# Designing a nanobody against mycothiol acetyltransferase

The target, mycothiol acetyltransferase: MGREVVIRKATITDAEGKGYVHYHSWNETYTGLIDQEYLDSRSLKKCIESAKNYPQNTYVAIVDNKVIGFSCYLKARDEDLKDAGEINAIYILKDYYGLGIGKRLMDVCYNELSEYSMISLWVLKSNKHAIDFYEHLGFAKDGKEKEIKISEKTKLNEIRMVLDKFR

The starting nanobody, numbered sequentially rather than by an antibody scheme: QVQLQESGGGLVQPGGSLRLSCAASGSSIRDYVVGWYRQAPGKQREPVAISDVGGETNYAEPVKGRFTISRDNAQNKVYLQMNSLKPEDTAVYYCWLYNQRLDDQSWGQGTQVTVSS

The predicted pose of the binder on its target:
């Protein structure tokens, strides 16, 4: 029996909860996948500050009055995608996996991106769990990869996945 | 880490105009939400204008119609055109870059804008 999960647009009052999820979910997901020095340079206070500074285009998942997940969407950043939206971020606290919350957070982004024929995302190549999740939702790798330097010592190898809404 | 350097602040009379510039180095701004924030003496820093990666812009109500954010991804610069300036626009203005997926946020050092007779 699951508790009631509320999915709604974020407001500035959700910033503390979003920052909490962002900080902890990154540590939960990327320990062992991203250089520990980079992970250690992050702080809860900075994650909350970022959430306060950019509350737009965000949905939150709430259980027992606590933000436990969020998703973010925007127009696709990649120049080779002419008519695409992008799911920029999706994070859920590990204790709330397996409850269908991820799909619900994706679904609200699909609705916000309904004007686009395609939805894209970038995911760390080594994040098998996330890739499997996106494949179950109908995303497919399109062959694009990129390397992103996030500090002088740390770089991320990401792959792009796409969902063509007219297939 | 992205480093940010603002310029273009100064003293201007009410009704005047200024154009702020923010030069980024260390990484391309193409992948970032870009923005301008301001902080008046004794107040919290507040958003002024934000431009997302796709070019959609958002403005604080007090500046709508008077301020315009723009970006030049090729020159790695962000701009804020400020018209019809008022004394209440007096503040330190900060350039801000953010990539939510990368959890990567950078602030400039700020540039003072003073609107006074």

Every structure and every effect on binding described here is a computational prediction, not a measurement.

## Aspartate 31 to tryptophan, glutamine 100 to threonine

In the starting nanobody, which is the current lead, Asp31 in CDR1 grazes target Arg77 and Lys146. Gln100 in CDR3 hydrogen-bonds to target Lys18 and His22 and rests against Cys72. Consider these two replacements, which together tend to leave predicted binding alone.

Trp31 lies against target Arg77 and Asp78, while Thr100 touches Tyr54 and hydrogen-bonds to Asn88. The new contacts may simply offset the old, and neither replacement is kept.

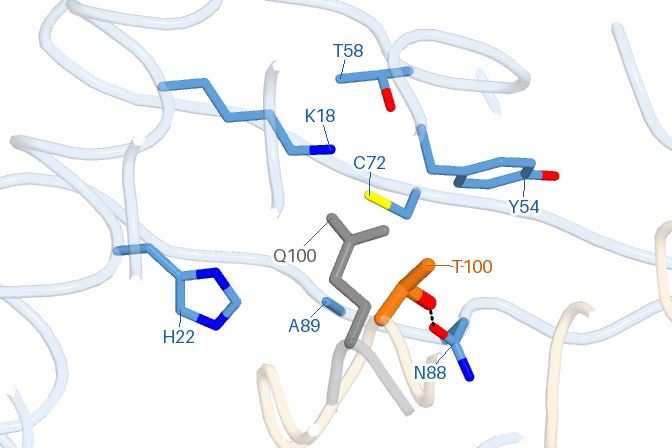
Glutamine 100 to threonine near target Lys18, Tyr54 and Asn88, with the old side chain gray, the new one orange and target residues blue. These views use one predicted model apiece and draw its polar contacts as dashes; the text goes by what most predictions agree on, which may be fewer bonds.

## Asparagine 58 to histidine, glutamine 105 to leucine

Binder Asn58 in CDR2 just reaches target Gln56, and Gln105 in CDR3 hydrogen-bonds to target Glu49, Ser50 and Asn53. Against the target, this design registers no predicted change from the current lead, which stays.

His58 settles against target Gln56 and Leu105 against Ser50. Added packing plausibly compensates for the hydrogen bonds that leucine cannot make.

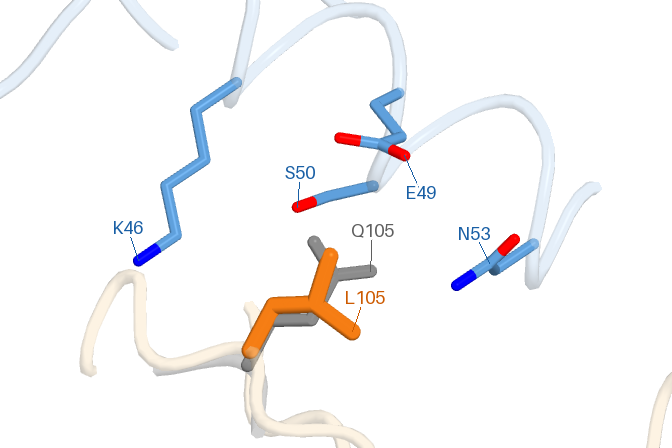
Glutamine 105 to leucine, beside target Glu49, Ser50 and Asn53.

## Tryptophan 96 to asparagine, leucine 102 to methionine

In the binder's CDR3, Trp96 covers target Asn53 and Tyr54, while Leu102 meets target Ile148 and Ile150. The binder with both replacements is predicted to underperform the current lead by a wide margin and is dropped.

Its placement on the target is too uncertain to assign contacts. Losing the large aromatic ring seems more disruptive than exchanging two hydrophobic chains, but the effects are not separated.

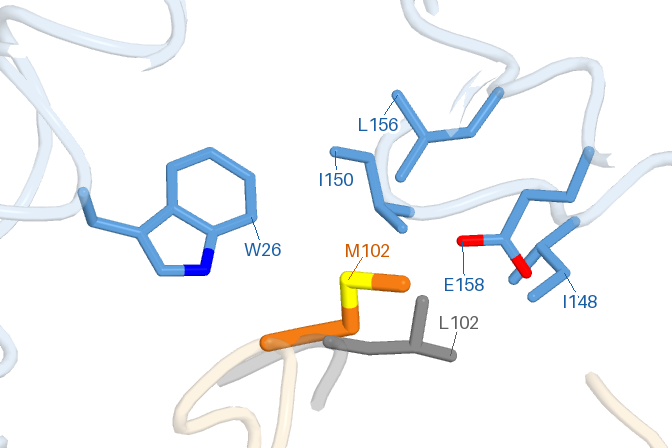
Leucine 102 to methionine, with target Trp26, Ile148 and Ile150.

## Valine 53 to proline, asparagine 99 to leucine, glutamine 100 to glutamate

Binder Val53 in CDR2 leans on target Arg77, which Asn99 in CDR3 only brushes. Binder Gln100 hydrogen-bonds to target Lys18. Should these replacements be adopted, the target is expected to be held more tightly, so this design becomes the current lead.

Glu100 forms a salt bridge with target Lys18, Pro53 reaches Leu74 as well as Arg77, and Leu99 makes little contact. Glutamate retains glutamine's shape while complementing the lysine's charge, a likely contribution to the shared gain.

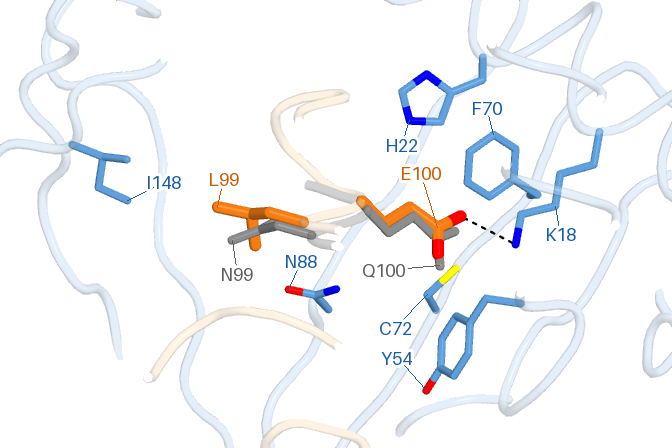
Glutamine 100 to glutamate and asparagine 99 to leucine, with target Lys18, Asn88 and Ile148.

## Glutamate 56 to methionine, leucine 99 to aspartate

Binder Glu56 in CDR2 skims target Asn57 and Lys75, as Leu99 does target Asn88 and Ile148. Under this variant, the modelled interaction is disfavoured, and the current lead stands.

Met56 contacts target Gln56. Asp99 pairs with target Arg77, but binder Asp31 loses its salt bridges to Arg77 and Lys146. The new acid may compete with an existing one for its partner.

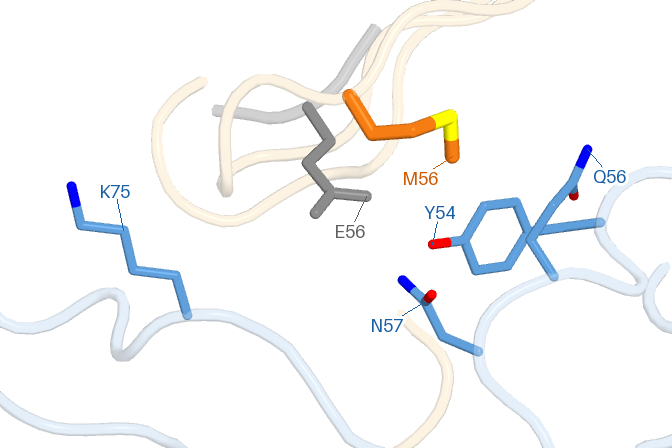
Glutamate 56 to methionine, near target Gln56, Asn57 and Lys75.

## Valine 33 to threonine, asparagine 58 to serine, arginine 101 to leucine

Binder Val33 in CDR1 touches target Tyr54, and Asn58 now rests on target Gln56. Arg101 in CDR3 forms a salt bridge with target Glu158 but sits near the positive Arg77 and Lys146. The computed effect of the three replacements on binding is negative, and none is retained.

Thr33 still meets target Tyr54, Ser58 loses steady contact, and Leu101 gives up the salt bridge. Any could contribute, including the polar hydroxyl introduced beside the tyrosine ring.

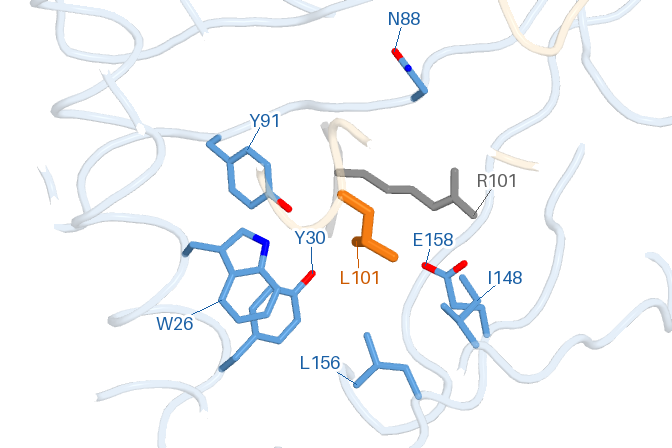
Arginine 101 to leucine, among target Trp26, Leu156 and Glu158.

## Asparagine 58 to valine, aspartate 103 to arginine

Binder Asn58 adjoins target Gln56. Asp103 in CDR3 fits against target His22 and Trp26 and pairs with Arg42. Consider this combination, which tends to worsen predicted binding greatly and is set aside.

Val58 hardly reaches target Gln56. Arg103 loses the salt bridge and presses against target Lys18, so repulsion between positive charges is a likely cost.

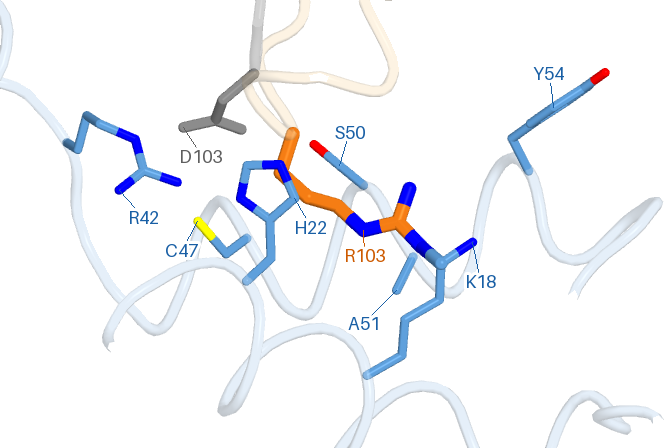
Aspartate 103 to arginine, with target Lys18, His22 and Arg42.

## Serine 27 to alanine, tyrosine 32 to aspartate

In the binder's CDR1, Ser27 grazes target Lys149, and Tyr32 has no consistent target partner. This design registers a large predicted regression from the current lead and is discarded.

Neither new residue steadily touches the target, so their contacts do not explain the result. Tyr32 might support the binder's own loops, since several CDR3 contacts shift.

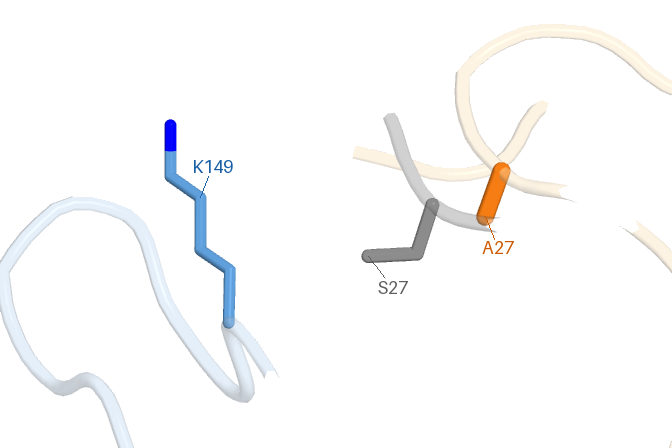
Serine 27 to alanine, beside target Lys149.

## Aspartate 31 to proline, tryptophan 96 to tyrosine

In the current lead, Asp31 forms salt bridges with target Arg77 and Lys146, and Trp96 spans target Asn53 and Tyr54. The binder with these replacements is predicted to underperform that lead, which remains.

Pro31 offers only a backbone hydrogen bond to target Arg77, and Tyr96 reaches Asn53 but not Tyr54. Lost charge pairing and the smaller ring may both matter.

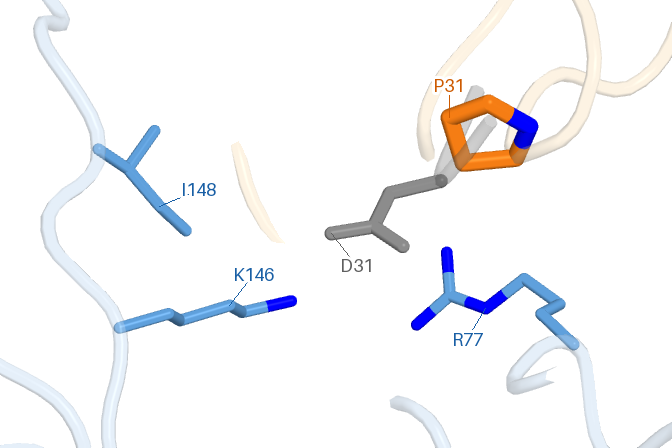
Aspartate 31 to proline, near target Arg77 and Lys146.

## Aspartate 31 to tryptophan, arginine 101 to alanine, aspartate 103 to isoleucine

All three binder residues make salt bridges to the target: Asp31 with Arg77 and Lys146, Arg101 with Glu158, and Asp103 with Arg42. Should the replacements be adopted, the target is expected to be held about equally tightly, so the current lead is unchanged.

Trp31 covers target Arg77 and Asp78, Ala101 bonds through its backbone to His22 and Trp26, and Ile103 nestles among Lys18, His22, Cys47 and Ala51. Packing and backbone bonds can apparently substitute for these charge pairs.

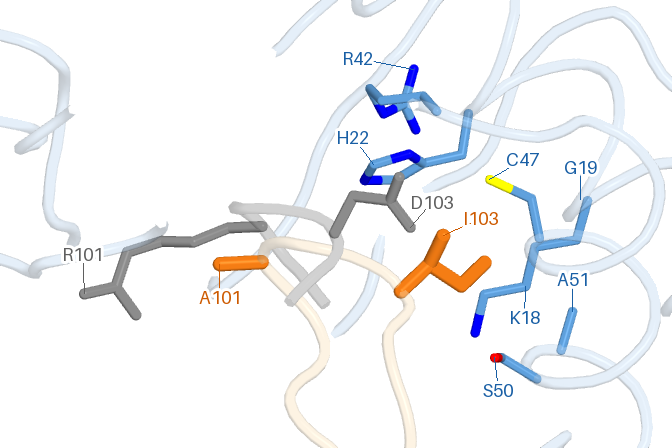
Arginine 101 to alanine and aspartate 103 to isoleucine, with target His22, Arg42 and Cys47.

## Glutamate 56 to threonine, aspartate 103 to glycine

Binder Glu56 has only glancing contacts, whereas Asp103 sits against target His22, Trp26 and Arg42. Under this variant, the predicted interaction is favoured, and it becomes the current lead.

Thr56 has no steady partner. Gly103 makes backbone hydrogen bonds to target His22 and Ser50. Lacking a side chain, glycine may let the loop fit these helices better, although removing the charge at binder position 56 could also help.

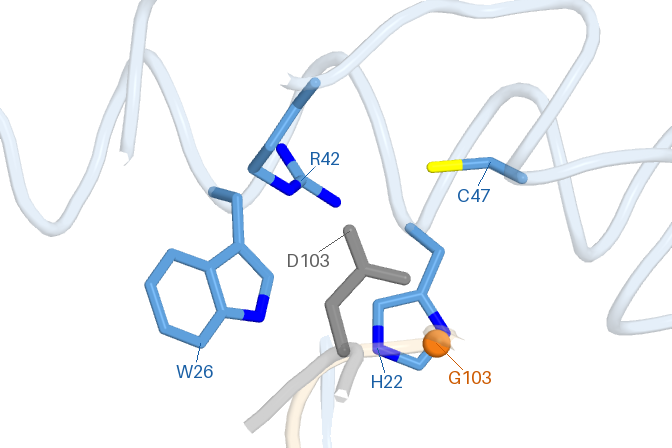
Aspartate 103 to glycine, beside target His22, Trp26 and Arg42.

## Aspartate 52 to proline, leucine 102 to serine

Binder Asp52 in CDR2 contacts target Leu74, and Leu102 lies against target Trp26 and Ile150. The computed effect of these replacements on binding is neutral, and neither is carried forward.

Pro52 only brushes target Tyr54, while Ser102 retains the Trp26 contact. A new hydrogen bond from binder Asp104 to target Tyr38 may offset the lost packing.

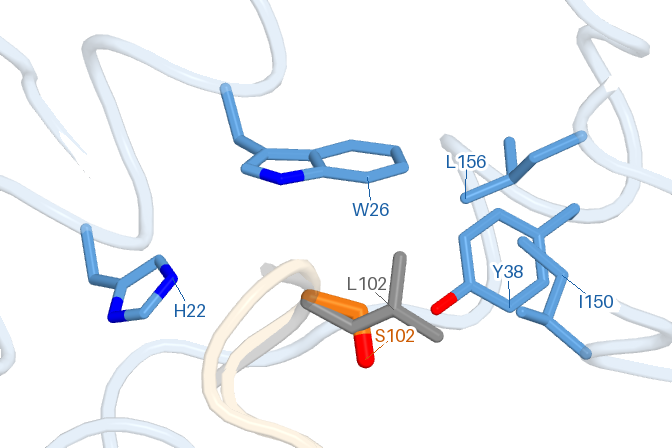
Leucine 102 to serine, with target Trp26, Tyr38 and Ile150.

## Aspartate 31 to tryptophan, tryptophan 96 to isoleucine, glutamate 100 to leucine

Binder Asp31 pairs with target Arg77 and Lys146, Trp96 covers Asn53 and Tyr54, and Glu100 pairs with Lys18. Consider replacing all three, which tends to worsen modelled binding and leaves the current lead in place.

Trp31 again rests on target Arg77 and Asp78, Ile96 scarcely reaches Asn53, and Leu100 trades Lys18 for Tyr54. Because two earlier designs tolerate Trp31, suspicion falls on the other two replacements.

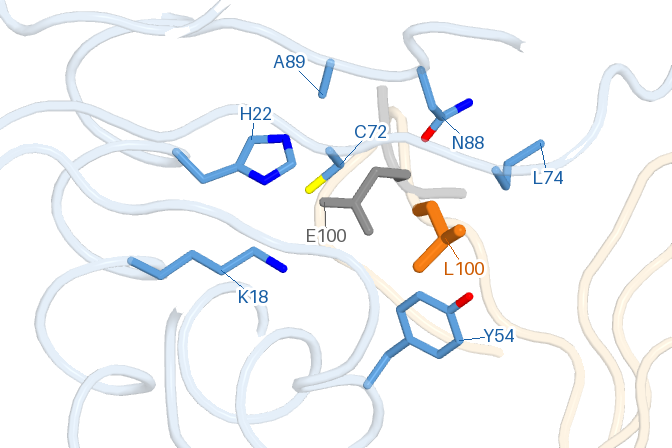
Glutamate 100 to leucine, near target Lys18, Tyr54 and Cys72.

## Serine 27 to valine, tyrosine 98 to aspartate, glycine 103 to aspartate

Binder Ser27 now hydrogen-bonds to the backbone of target Lys149. In CDR3, Tyr98 lies on target Ser50 and Tyr54, and Gly103 bonds to His22 and Ser50. This design registers a steep predicted regression from the current lead and is rejected.

No reliable bound arrangement emerges. Earlier leads accommodate Asp103, so exchanging the Tyr98 ring for a small acid is a stronger suspect, though losing Ser27 may also count.

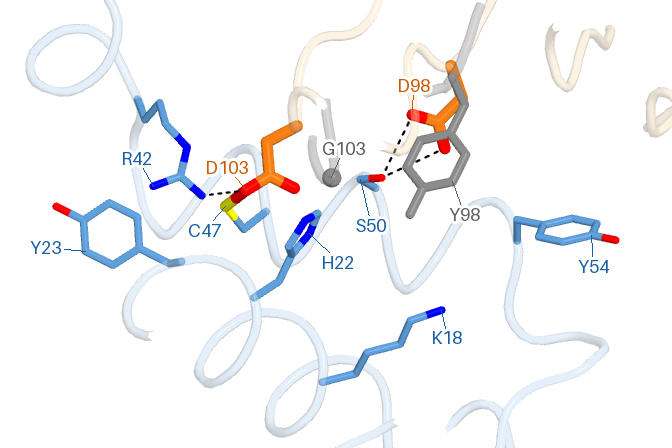
Glycine 103 to aspartate and tyrosine 98 to aspartate, with target His22, Ser50 and Tyr54.

## Glycine 54 to threonine, arginine 101 to tyrosine

Binder Gly54 in CDR2 skirts target residues Leu74 through Arg77. Binder Arg101 pairs with target Glu158 and bonds through its backbone to Trp26 and Tyr91. The binder with these replacements roughly matches the current lead in predicted binding and does not displace it.

Thr54 meets target Lys75. Tyr101 fits against target Trp26 and Leu156 and hydrogen-bonds to Tyr30 and Glu158, again suggesting that this position needs no positive charge.

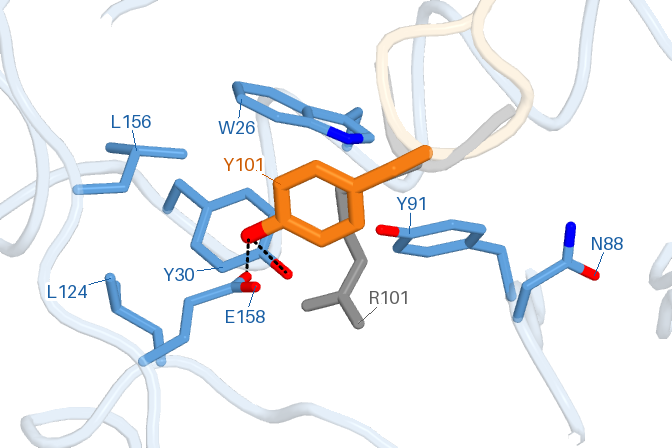
Arginine 101 to tyrosine, among target Trp26, Tyr30, Leu156 and Glu158.

## Arginine 101 to leucine, glutamine 105 to glutamate

Binder Arg101 holds its salt bridge to target Glu158, while Gln105 touches target Ser50 and hydrogen-bonds to Asn53. Should both replacements be adopted, the target is expected to be held more tightly. This design becomes the current lead.

Leu101 keeps the backbone bond to target Trp26 and adds hydrophobic contact with Leu156. Glu105 preserves glutamine's contacts, and either replacement could supply the gain. Leu101 also occurs in an earlier, weaker-predicted design, so that setback may reflect its companions, Thr33 and Ser58, or the different lead.

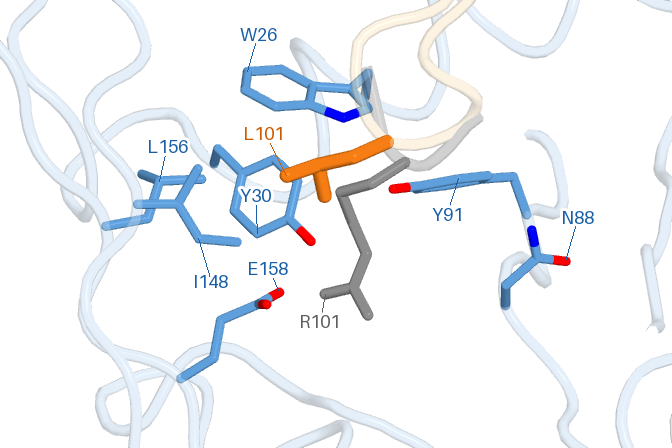
Arginine 101 to leucine, with target Trp26, Tyr91 and Leu156.

## Isoleucine 50 to leucine, tryptophan 96 to glutamine, tyrosine 98 to phenylalanine

Binder Ile50 in CDR2 joins Trp96 and Tyr98 around target Tyr54. Under this variant, the predicted interaction is strongly disfavoured, and the current lead is retained.

All three new residues still touch target Tyr54, and Gln96 hydrogen-bonds to it but loses Asn53. The contacts alone hardly explain so large a drop. Loss of tryptophan's broad surface is plausible, since every design replacing Trp96 fares worse.

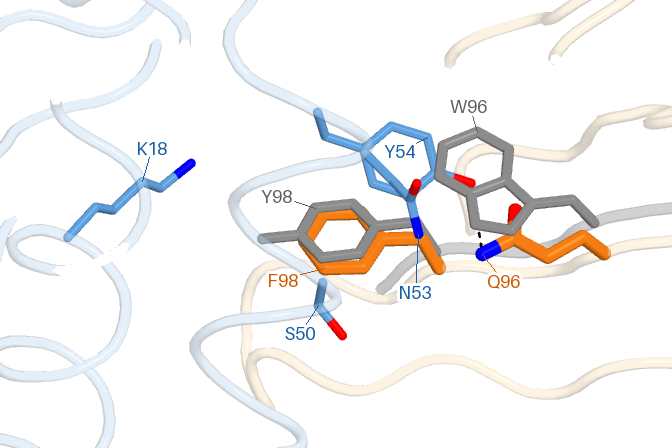
Tyrosine 98 to phenylalanine and tryptophan 96 to glutamine, beside target Ser50, Asn53 and Tyr54.

## The final design and what the target wants

The best design overall: QVQLQESGGGLVQPGGSLRLSCAASGSSIRDYVVGWYRQAPGKQREPVAISDPGGTTNYAEPVKGRFTISRDNAQNKVYLQMNSLKPEDTAVYYCWLYLELLGDESWGQGTQVTVSS

It carries Pro53, Thr56, Leu99, Glu100, Leu101, Gly103 and Glu105. Its interface is confidently modelled, and its predicted binding is far better than the starting nanobody's.

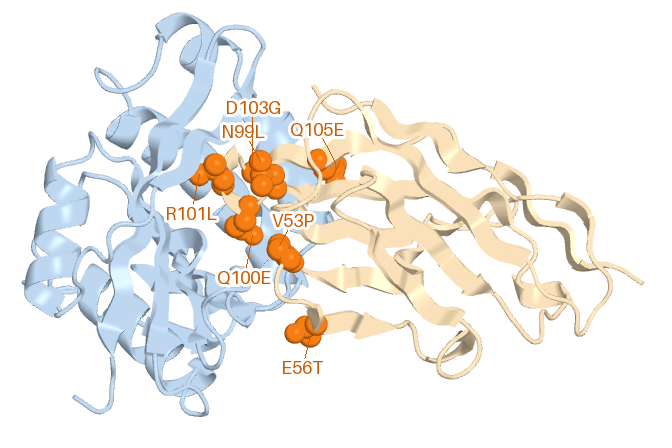
The final complex, with the target pale blue, the binder pale orange and side chains that differ from the start as orange spheres.

Because the replacements come in groups, preferences at single positions remain inferences. The predictions favour a hydrophobic cluster around target Tyr54, with aromatic Trp96 and Tyr98 supported by aliphatic Val33 and Ile50. They also favour binder Glu100 facing target Lys18, and Pro53 against target Leu74 and Arg77. Binder Asp31 suits target Arg77 and Lys146, although tryptophan can be tolerated there.

Further along CDR3, the favoured arrangement uses backbone hydrogen bonds to the target's helices, with leucine at 101, glycine at 103 and glutamate at 105. Binder positions 101, 102 and 105 appear to accept varied side chains.

The predictions argue against shrinking binder Trp96, putting aspartate in place of Tyr32 or Tyr98, adding a competing acid at 99, or placing a positive charge at 103 beside target Lys18.